User: The target is a ubiquitin-like domain-containing protein from Mesangiospermae.

Target sequence: MQAMYIRVKRNRTTYFIQCDPTETILQIKEKLYNLIDQPVNDQRLILMPAGDVLEDSKSLADQKVENDAVVALTLRKDDNAFEDVNIVRPNDFYQSHDSEGGANW

Starting minibinder sequence: DNEIKVVAGVYGNLKDRIKFFKNVLEFSLDAYKEPGDFEELRELAKQMLSLAKKNKKKKAIKDYEKILKKIEKKIKEAQ

Computed backbone of the complex, before any changes:
């Protein structure tokens, strides 16, 4: 098995997750559950920048998730919907302050 | 500017974690082009340096200090 990592991003947080190409997305979500206390069923992982939603039963390799990939994490809002992707870049505070897009000022 | 958070997943013993994240940072210094990515790398390097200091790992301390200096230089160059 070859060690790799992905960068799981949500809001201002980046989770550097050690994994290998044969792991499934379900296994990645289980690792995230241990870090963020959010059940697997409440997690959605999205390969960036393409925006492909990653399937629980398929491996990283099967879905072309490469080393150092950026994967967005979104959490379930209610039974029917997940939050929108929101990745806050470091050093964007000054620019974000002038922006109309933020939900929380 | 300010409270970006970086969380390194828990993996193996201390030696393996130190080696793994050193490789992460070295790969990323070669590959990354955007200033925001370097800020994340700085936070990761600071966490690993703190871990190495806490555990008195002299070689790792020197390695991460060198990496941190390279990251700081990249941040300055990107401004």

Reply: All structures and effects here are computed predictions, and real binding may differ.

User: Does V10G+F21W in the binder confer improved recognition of the target?

Reply: Yes, predicted recognition improves. In the binder's first helix, Phe21 only grazes target Phe16, whereas the larger Trp21 packs against target Tyr5, Phe16 and Gln18. Gly10, in a binder loop, just brushes target Gln18. The wider aromatic contact probably outweighs a few losses elsewhere, though neither mutation is tested alone. This mutant becomes the template.

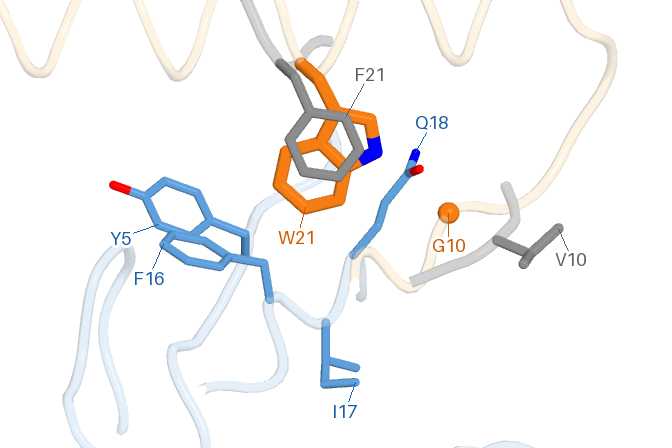
F21W+V10G, with old side chains gray, new ones orange, and target Tyr5, Phe16, Ile17 and Gln18 blue. In every panel, a dashed line is a polar contact in that particular model; a bond that most other predictions lack is treated as absent in the text.

User: Does A8P+V24H disrupt the binder's association with the target?

Reply: Yes, modelled association is disrupted, so the template stays. His24 keeps the valine's contact with target Tyr5 and adds Ala3, but binder Ile4 and Glu39 leave target Pro90. Proline may distort the binder strand that pairs with the target's backbone.

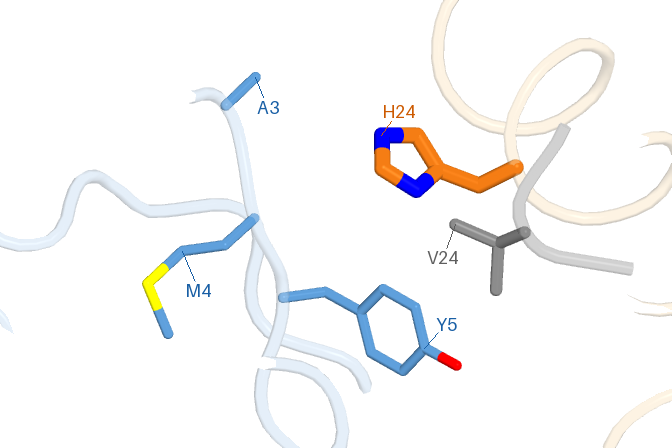
V24H beside target Ala3, Met4 and Tyr5.

User: True or false: K5H+D37H+E39A+E40R would cost the binder some of its binding.

Reply: True, predicted binding falls sharply, and the mutant is dropped. It has no reliable placement on the target. In the template's second helix, Asp37 forms a salt bridge with target Arg7, and Glu40 with Arg7 and Lys9. Removing those acids and adding arginine plausibly turns attraction into repulsion.

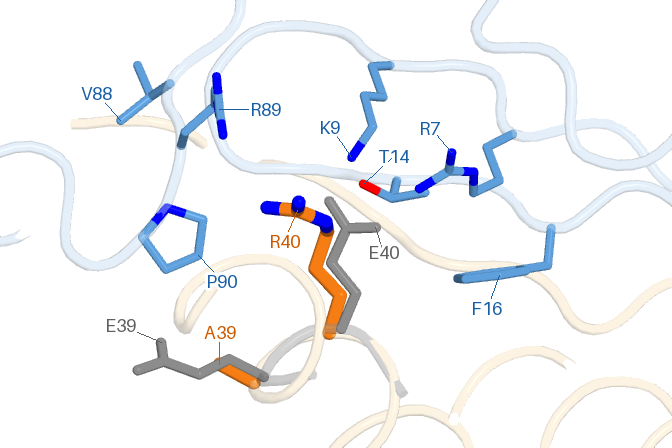
E39A+E40R overlaid on the template's pose, near target Arg7, Lys9, Thr14 and Pro90.

User: Would the binder bind better or worse after F20T+S28G+K33F+L44M?

Reply: Far worse, by prediction, so the template stands. The bound arrangement is too uncertain to interpret. Binder Phe20 normally covers target Ala3, Tyr5 and Gln18, while Leu44 rests on target Phe16. Threonine may be too small for that first patch, and glycine could loosen the helix.

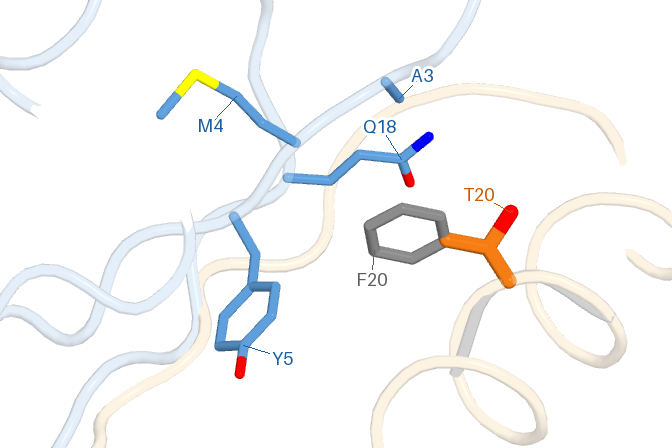
F20T overlaid on the template's pose, near target Ala3, Met4, Tyr5 and Gln18.

User: Does K5R+K33R+E39A+L44Y confer improved recognition?

Reply: No, predicted recognition worsens greatly, and the mutant is discarded. No trustworthy complex emerges. Tyrosine might crowd the space binder Leu44 fills beside target Phe16, and alanine might forfeit Glu39's contact with target Pro90, but the four effects cannot be separated.

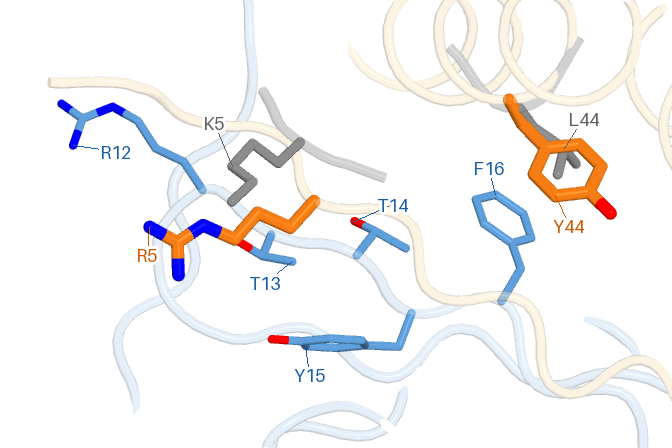
K5R+L44Y overlaid on the template's pose, along target Arg12 through Phe16.

User: Does I4Y+E39F disrupt association?

Reply: No, association is expected to be unaffected. Both binder positions still touch target Pro90. Tyr4 adds hydrogen bonds to target Lys9 and Thr14 and leans on Arg12, while Phe39 reaches target Asn91. The extra contacts bring no clear benefit, and the template is unchanged.

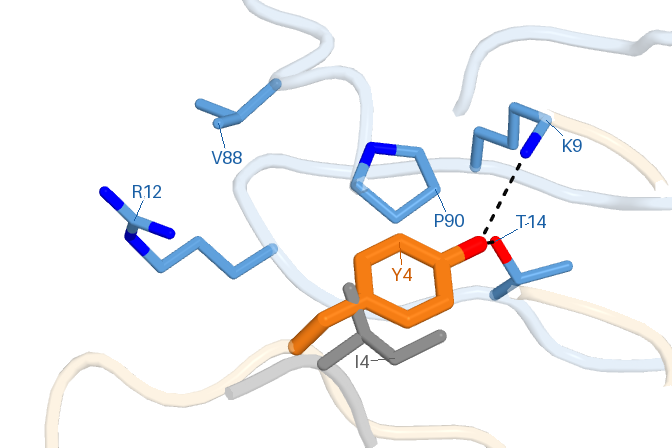
I4Y among target Lys9, Arg12, Thr14 and Pro90.

User: True or false: K5L+F20W would cost some binding.

Reply: True, binding is predicted to weaken, so neither mutation is kept. Binder Lys5 makes backbone hydrogen bonds with target Arg12 and Thr14; Leu5 merely skims that strand. Binder Val7 also loses target Leu35. Trp20 adds target Met4 to the phenylalanine's contacts, but the looser strand pairing seems to matter more.

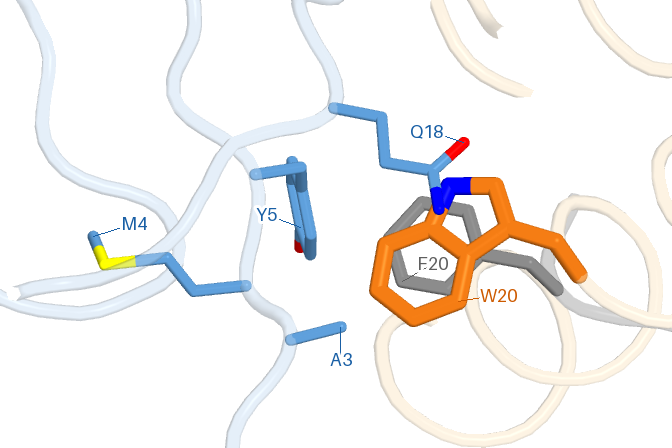
F20W against target Ala3, Met4, Tyr5 and Gln18.

User: Would binding be better or worse after V6L+S28L?

Reply: Worse in the prediction, so the template remains. Leu6 keeps the valine's contact with target Phe16 and adds Thr14, while Leu28, like serine, hardly meets target Tyr5. The binder shifts, losing packing against target Thr13, Lys31 and Pro90 despite new polar contacts. Leucine may suit the strand less well than beta-branched valine.

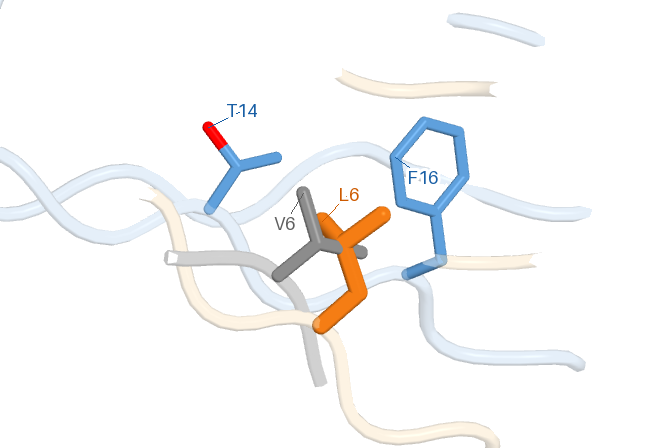
V6L beside target Thr14 and Phe16.

User: Does E3Q+Y11F improve recognition of the target?

Reply: No; modelled recognition is unaffected, and the template stays. Binder position 3 remains at the fringe of target Arg12. Phe11 packs against target Lys31 as tyrosine does and has a backbone hydrogen bond to Gln18, suggesting the hydroxyl contributes little in this template.

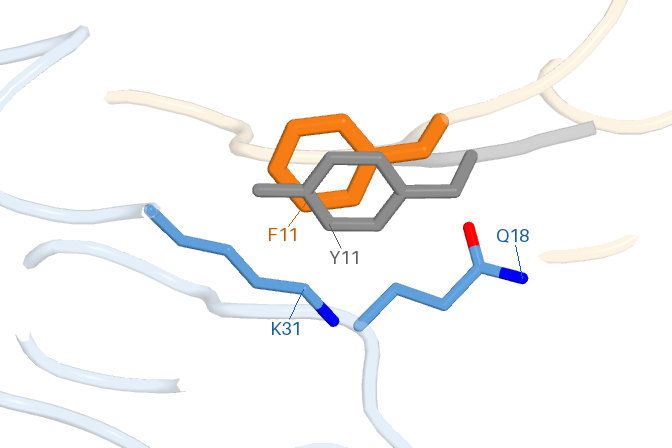
Y11F near target Gln18 and Lys31.

User: Does V7W+K33V+E40S+L41E disrupt association?

Reply: Yes, predicted association is disrupted, and the mutant is set aside. Trp7 lacks the valine's backbone bond to target Thr14 and its packing on Leu35, perhaps because it is too bulky. Ser40 gives up the salt bridges to target Arg7 and Lys9. The binder moves, and its Glu41 and Asp37 take up those charges, apparently without making good the loss.

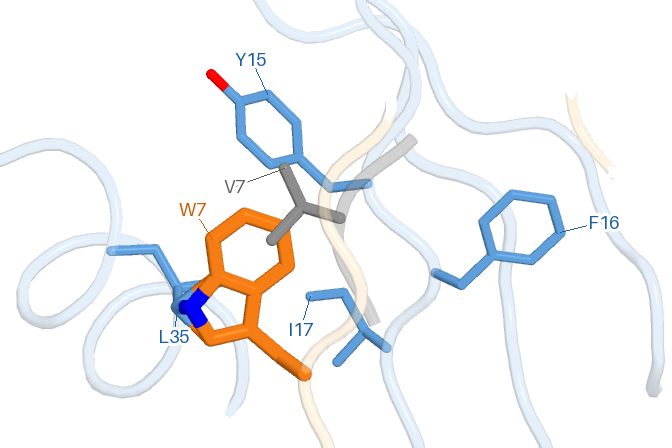
V7W near target Tyr15, Phe16, Ile17 and Leu35, with the old binder overlaid on the new pose.

User: True or false: V6I+S28L would cost some binding.

Reply: True, a loss is expected, so the template holds. Ile6 retains little of the valine's packing on target Phe16, although Leu28 now rests against target Tyr5. Both mutants containing S28L fare worse, so that shared mutation could be responsible as easily as the changes at position 6.

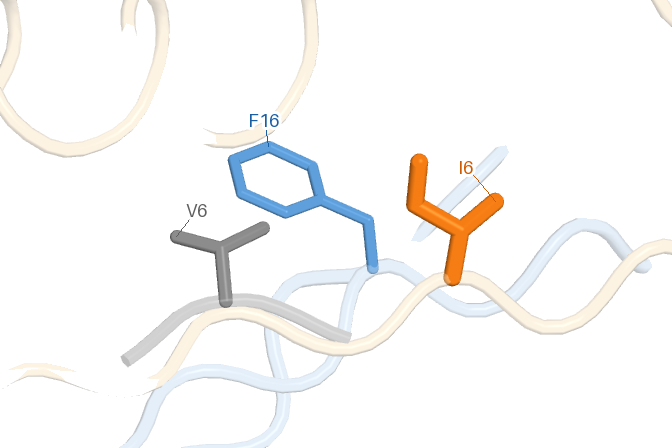
V6I beside target Phe16, with the old binder overlaid on the new pose.

User: Would the binder bind better or worse after I4Y+G9I+K33E+E39F?

Reply: Better, according to the prediction, and this becomes the template. Ile9 preserves the glycine's backbone bonds to target Phe16 and Gln18 while adding hydrophobic packing on Ile17 and Leu35. Binder Tyr11 gains hydrogen bonds to target Glu23 and Lys31. Tyr4 and Phe39 repeat the contacts that bring no gain by themselves, and Glu33 has no lasting partner on the target. G9I is therefore the likeliest contributor, though it is not isolated.

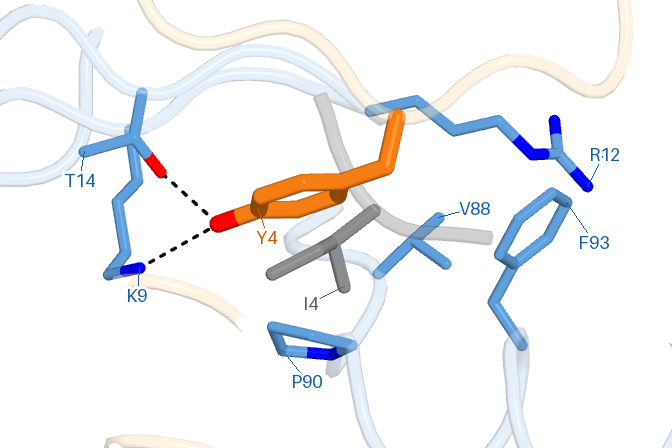
I4Y near target Lys9, Arg12, Thr14 and Pro90, with the old binder overlaid on the new pose.

User: Does E3K+E43P confer improved recognition?

Reply: No, computed recognition worsens, and neither mutation is kept. Lys3 meets target Asp98 instead of Arg12, and the binder repositions. Its Tyr11 loses the bond to target Glu23, and its Trp21 leaves target Tyr5. Position 43 has no stable target contact either way, but proline could kink the binder's second helix.

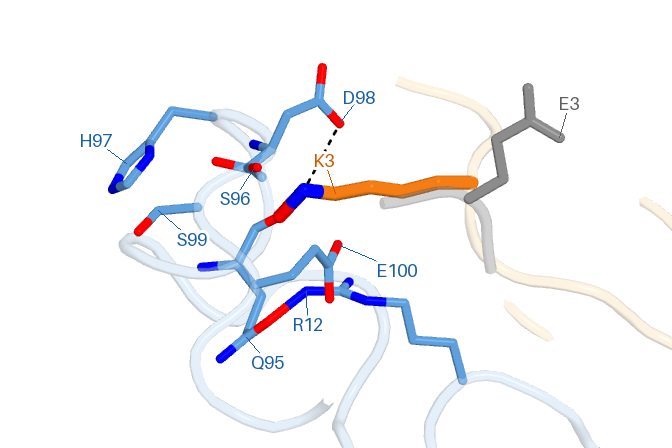
E3K with target Arg12 and Gln95 through Glu100.

User: Does D1S+Y11K disrupt association?

Reply: No, predicted association is promoted, making this the template. Lys11 keeps the tyrosine's contacts with target Gln18 and Cys19 and replaces its hydrogen bond to Glu23 with a salt bridge. That attraction probably outweighs repulsion from nearby target Lys31. Ser1 only gives up a faint contact with target Arg12, though it could contribute too.

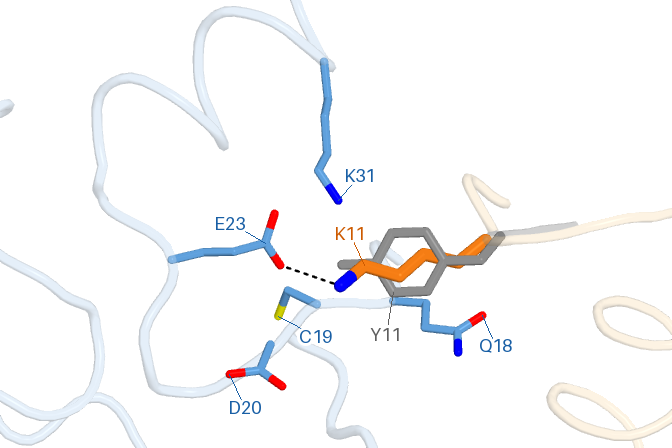
Y11K among target Gln18, Cys19, Glu23 and Lys31.

User: True or false: E3D+K57E would cost some binding.

Reply: False; binding is expected to be retained at a similar level. Either acid at binder position 3 scarcely reaches target Arg12, and loop position 57 makes no persistent contact, which may explain why reversing its charge is tolerated. The template stays.

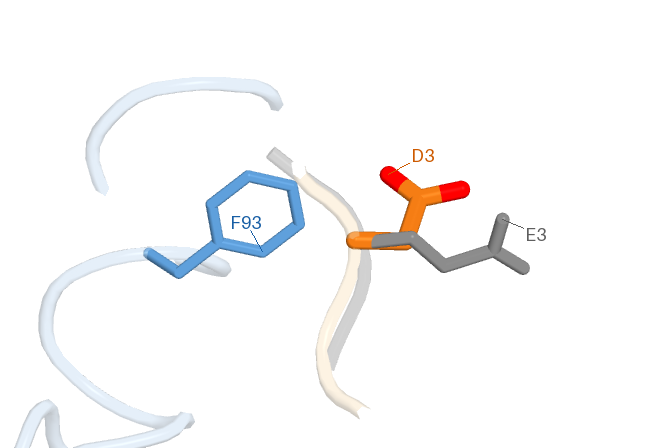
E3D with target Phe93.

User: Would binding be better or worse after E3D+F27Y?

Reply: Neither, it is predicted to be similar. Asp3 again only brushes target Arg12. Binder Phe27 has no consistent contact in this template, and tyrosine adds just a glancing one with target Asn67. Neither mutation is adopted.

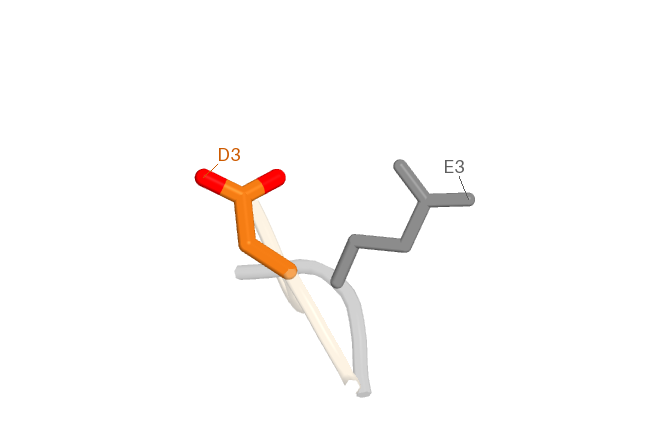
E3D, with no target residue close enough to be drawn.

User: Does Y4F+K5P improve recognition?

Reply: No; predicted recognition is unaffected, and the template stands. Phe4 loses the hydrogen bond to target Thr14 but spreads onto Val88, Arg89 and Phe93. Pro5, lacking an amide hydrogen, loses the backbone bond to target Arg12 yet keeps the one to Thr14. Added packing may offset the lost bonds.

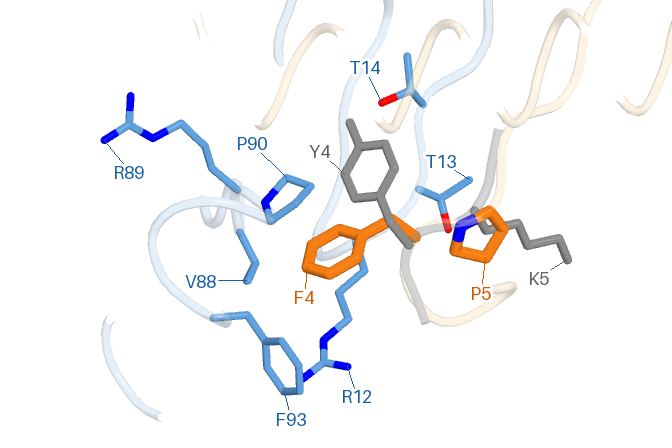
Y4F+K5P with target Arg12 through Thr14, Val88 through Pro90, and Phe93.

User: Does V7R+L44A disrupt association?

Reply: Yes, modelled association is severely disrupted, and the mutant is dropped. Ala44 touches target Trp105 in place of Phe16, and binder Lys5 loses its packing on target Thr13. Arg7 keeps the valine's backbone bonds and packing, so contacts only partly explain the size of the loss. A charge beside target Tyr15 and Leu35, and a cavity where binder Leu44 sat, may both be costly.

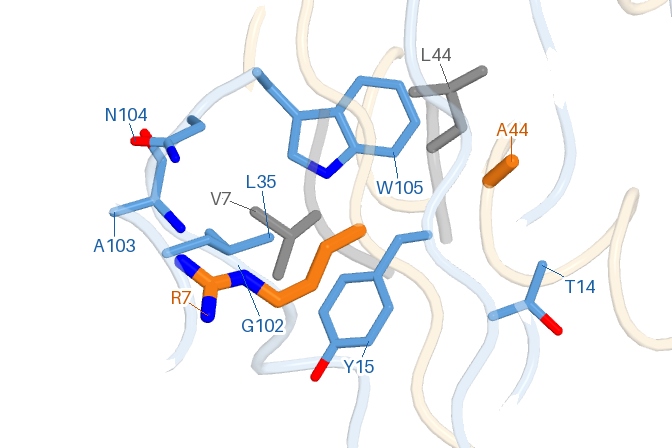
V7R+L44A with target Thr14, Tyr15, Leu35 and Trp105.

User: Which design is best overall?

Reply: The template carrying D1S+I4Y+G9I+V10G+Y11K+F21W+K33E+E39F. It is predicted to bind far better than the starting design, with a confidently modelled interface.

Its sequence: SNEYKVVAIGKGNLKDRIKFWKNVLEFSLDAYEEPGDFFELRELAKQMLSLAKKNKKKKAIKDYEKILKKIEKKIKEAQ

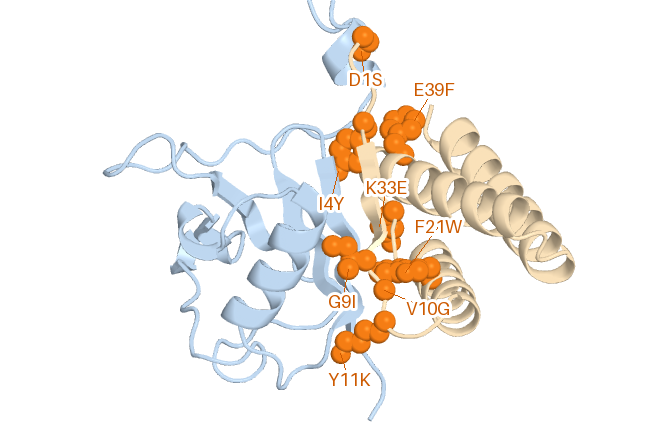
The whole final complex, with the target pale blue, the binder pale orange, and side chains that differ from the start as orange spheres.

User: What does this target want from a binder?

Reply: The predictions favor a binder strand whose positions 5, 7 and 9 pair with the target's backbone from Arg12 to Gln18. Compact, branched hydrophobic side chains suit it: Val6 on target Phe16, Val7 on target Tyr15 and Leu35, and Ile9 on target Ile17 and Leu35.

Around that strand, they favor aromatics at binder positions 20 and 21 over target Tyr5 and Gln18, leucine at 44 against target Phe16, acids at 37 and 40 facing target Arg7 and Lys9, and lysine at 11 near target Glu23. Aromatics at binder positions 4 and 39 fit beside target Pro90 without a clear gain of their own.

Because the mutations come in groups, individual penalties are inferred. Still, the predictions argue against bulky or charged residues at 7, shrinking 20, leucine at 28, replacing Leu44, removing the acids at 37 and 40, and proline in mid-strand or within the second helix.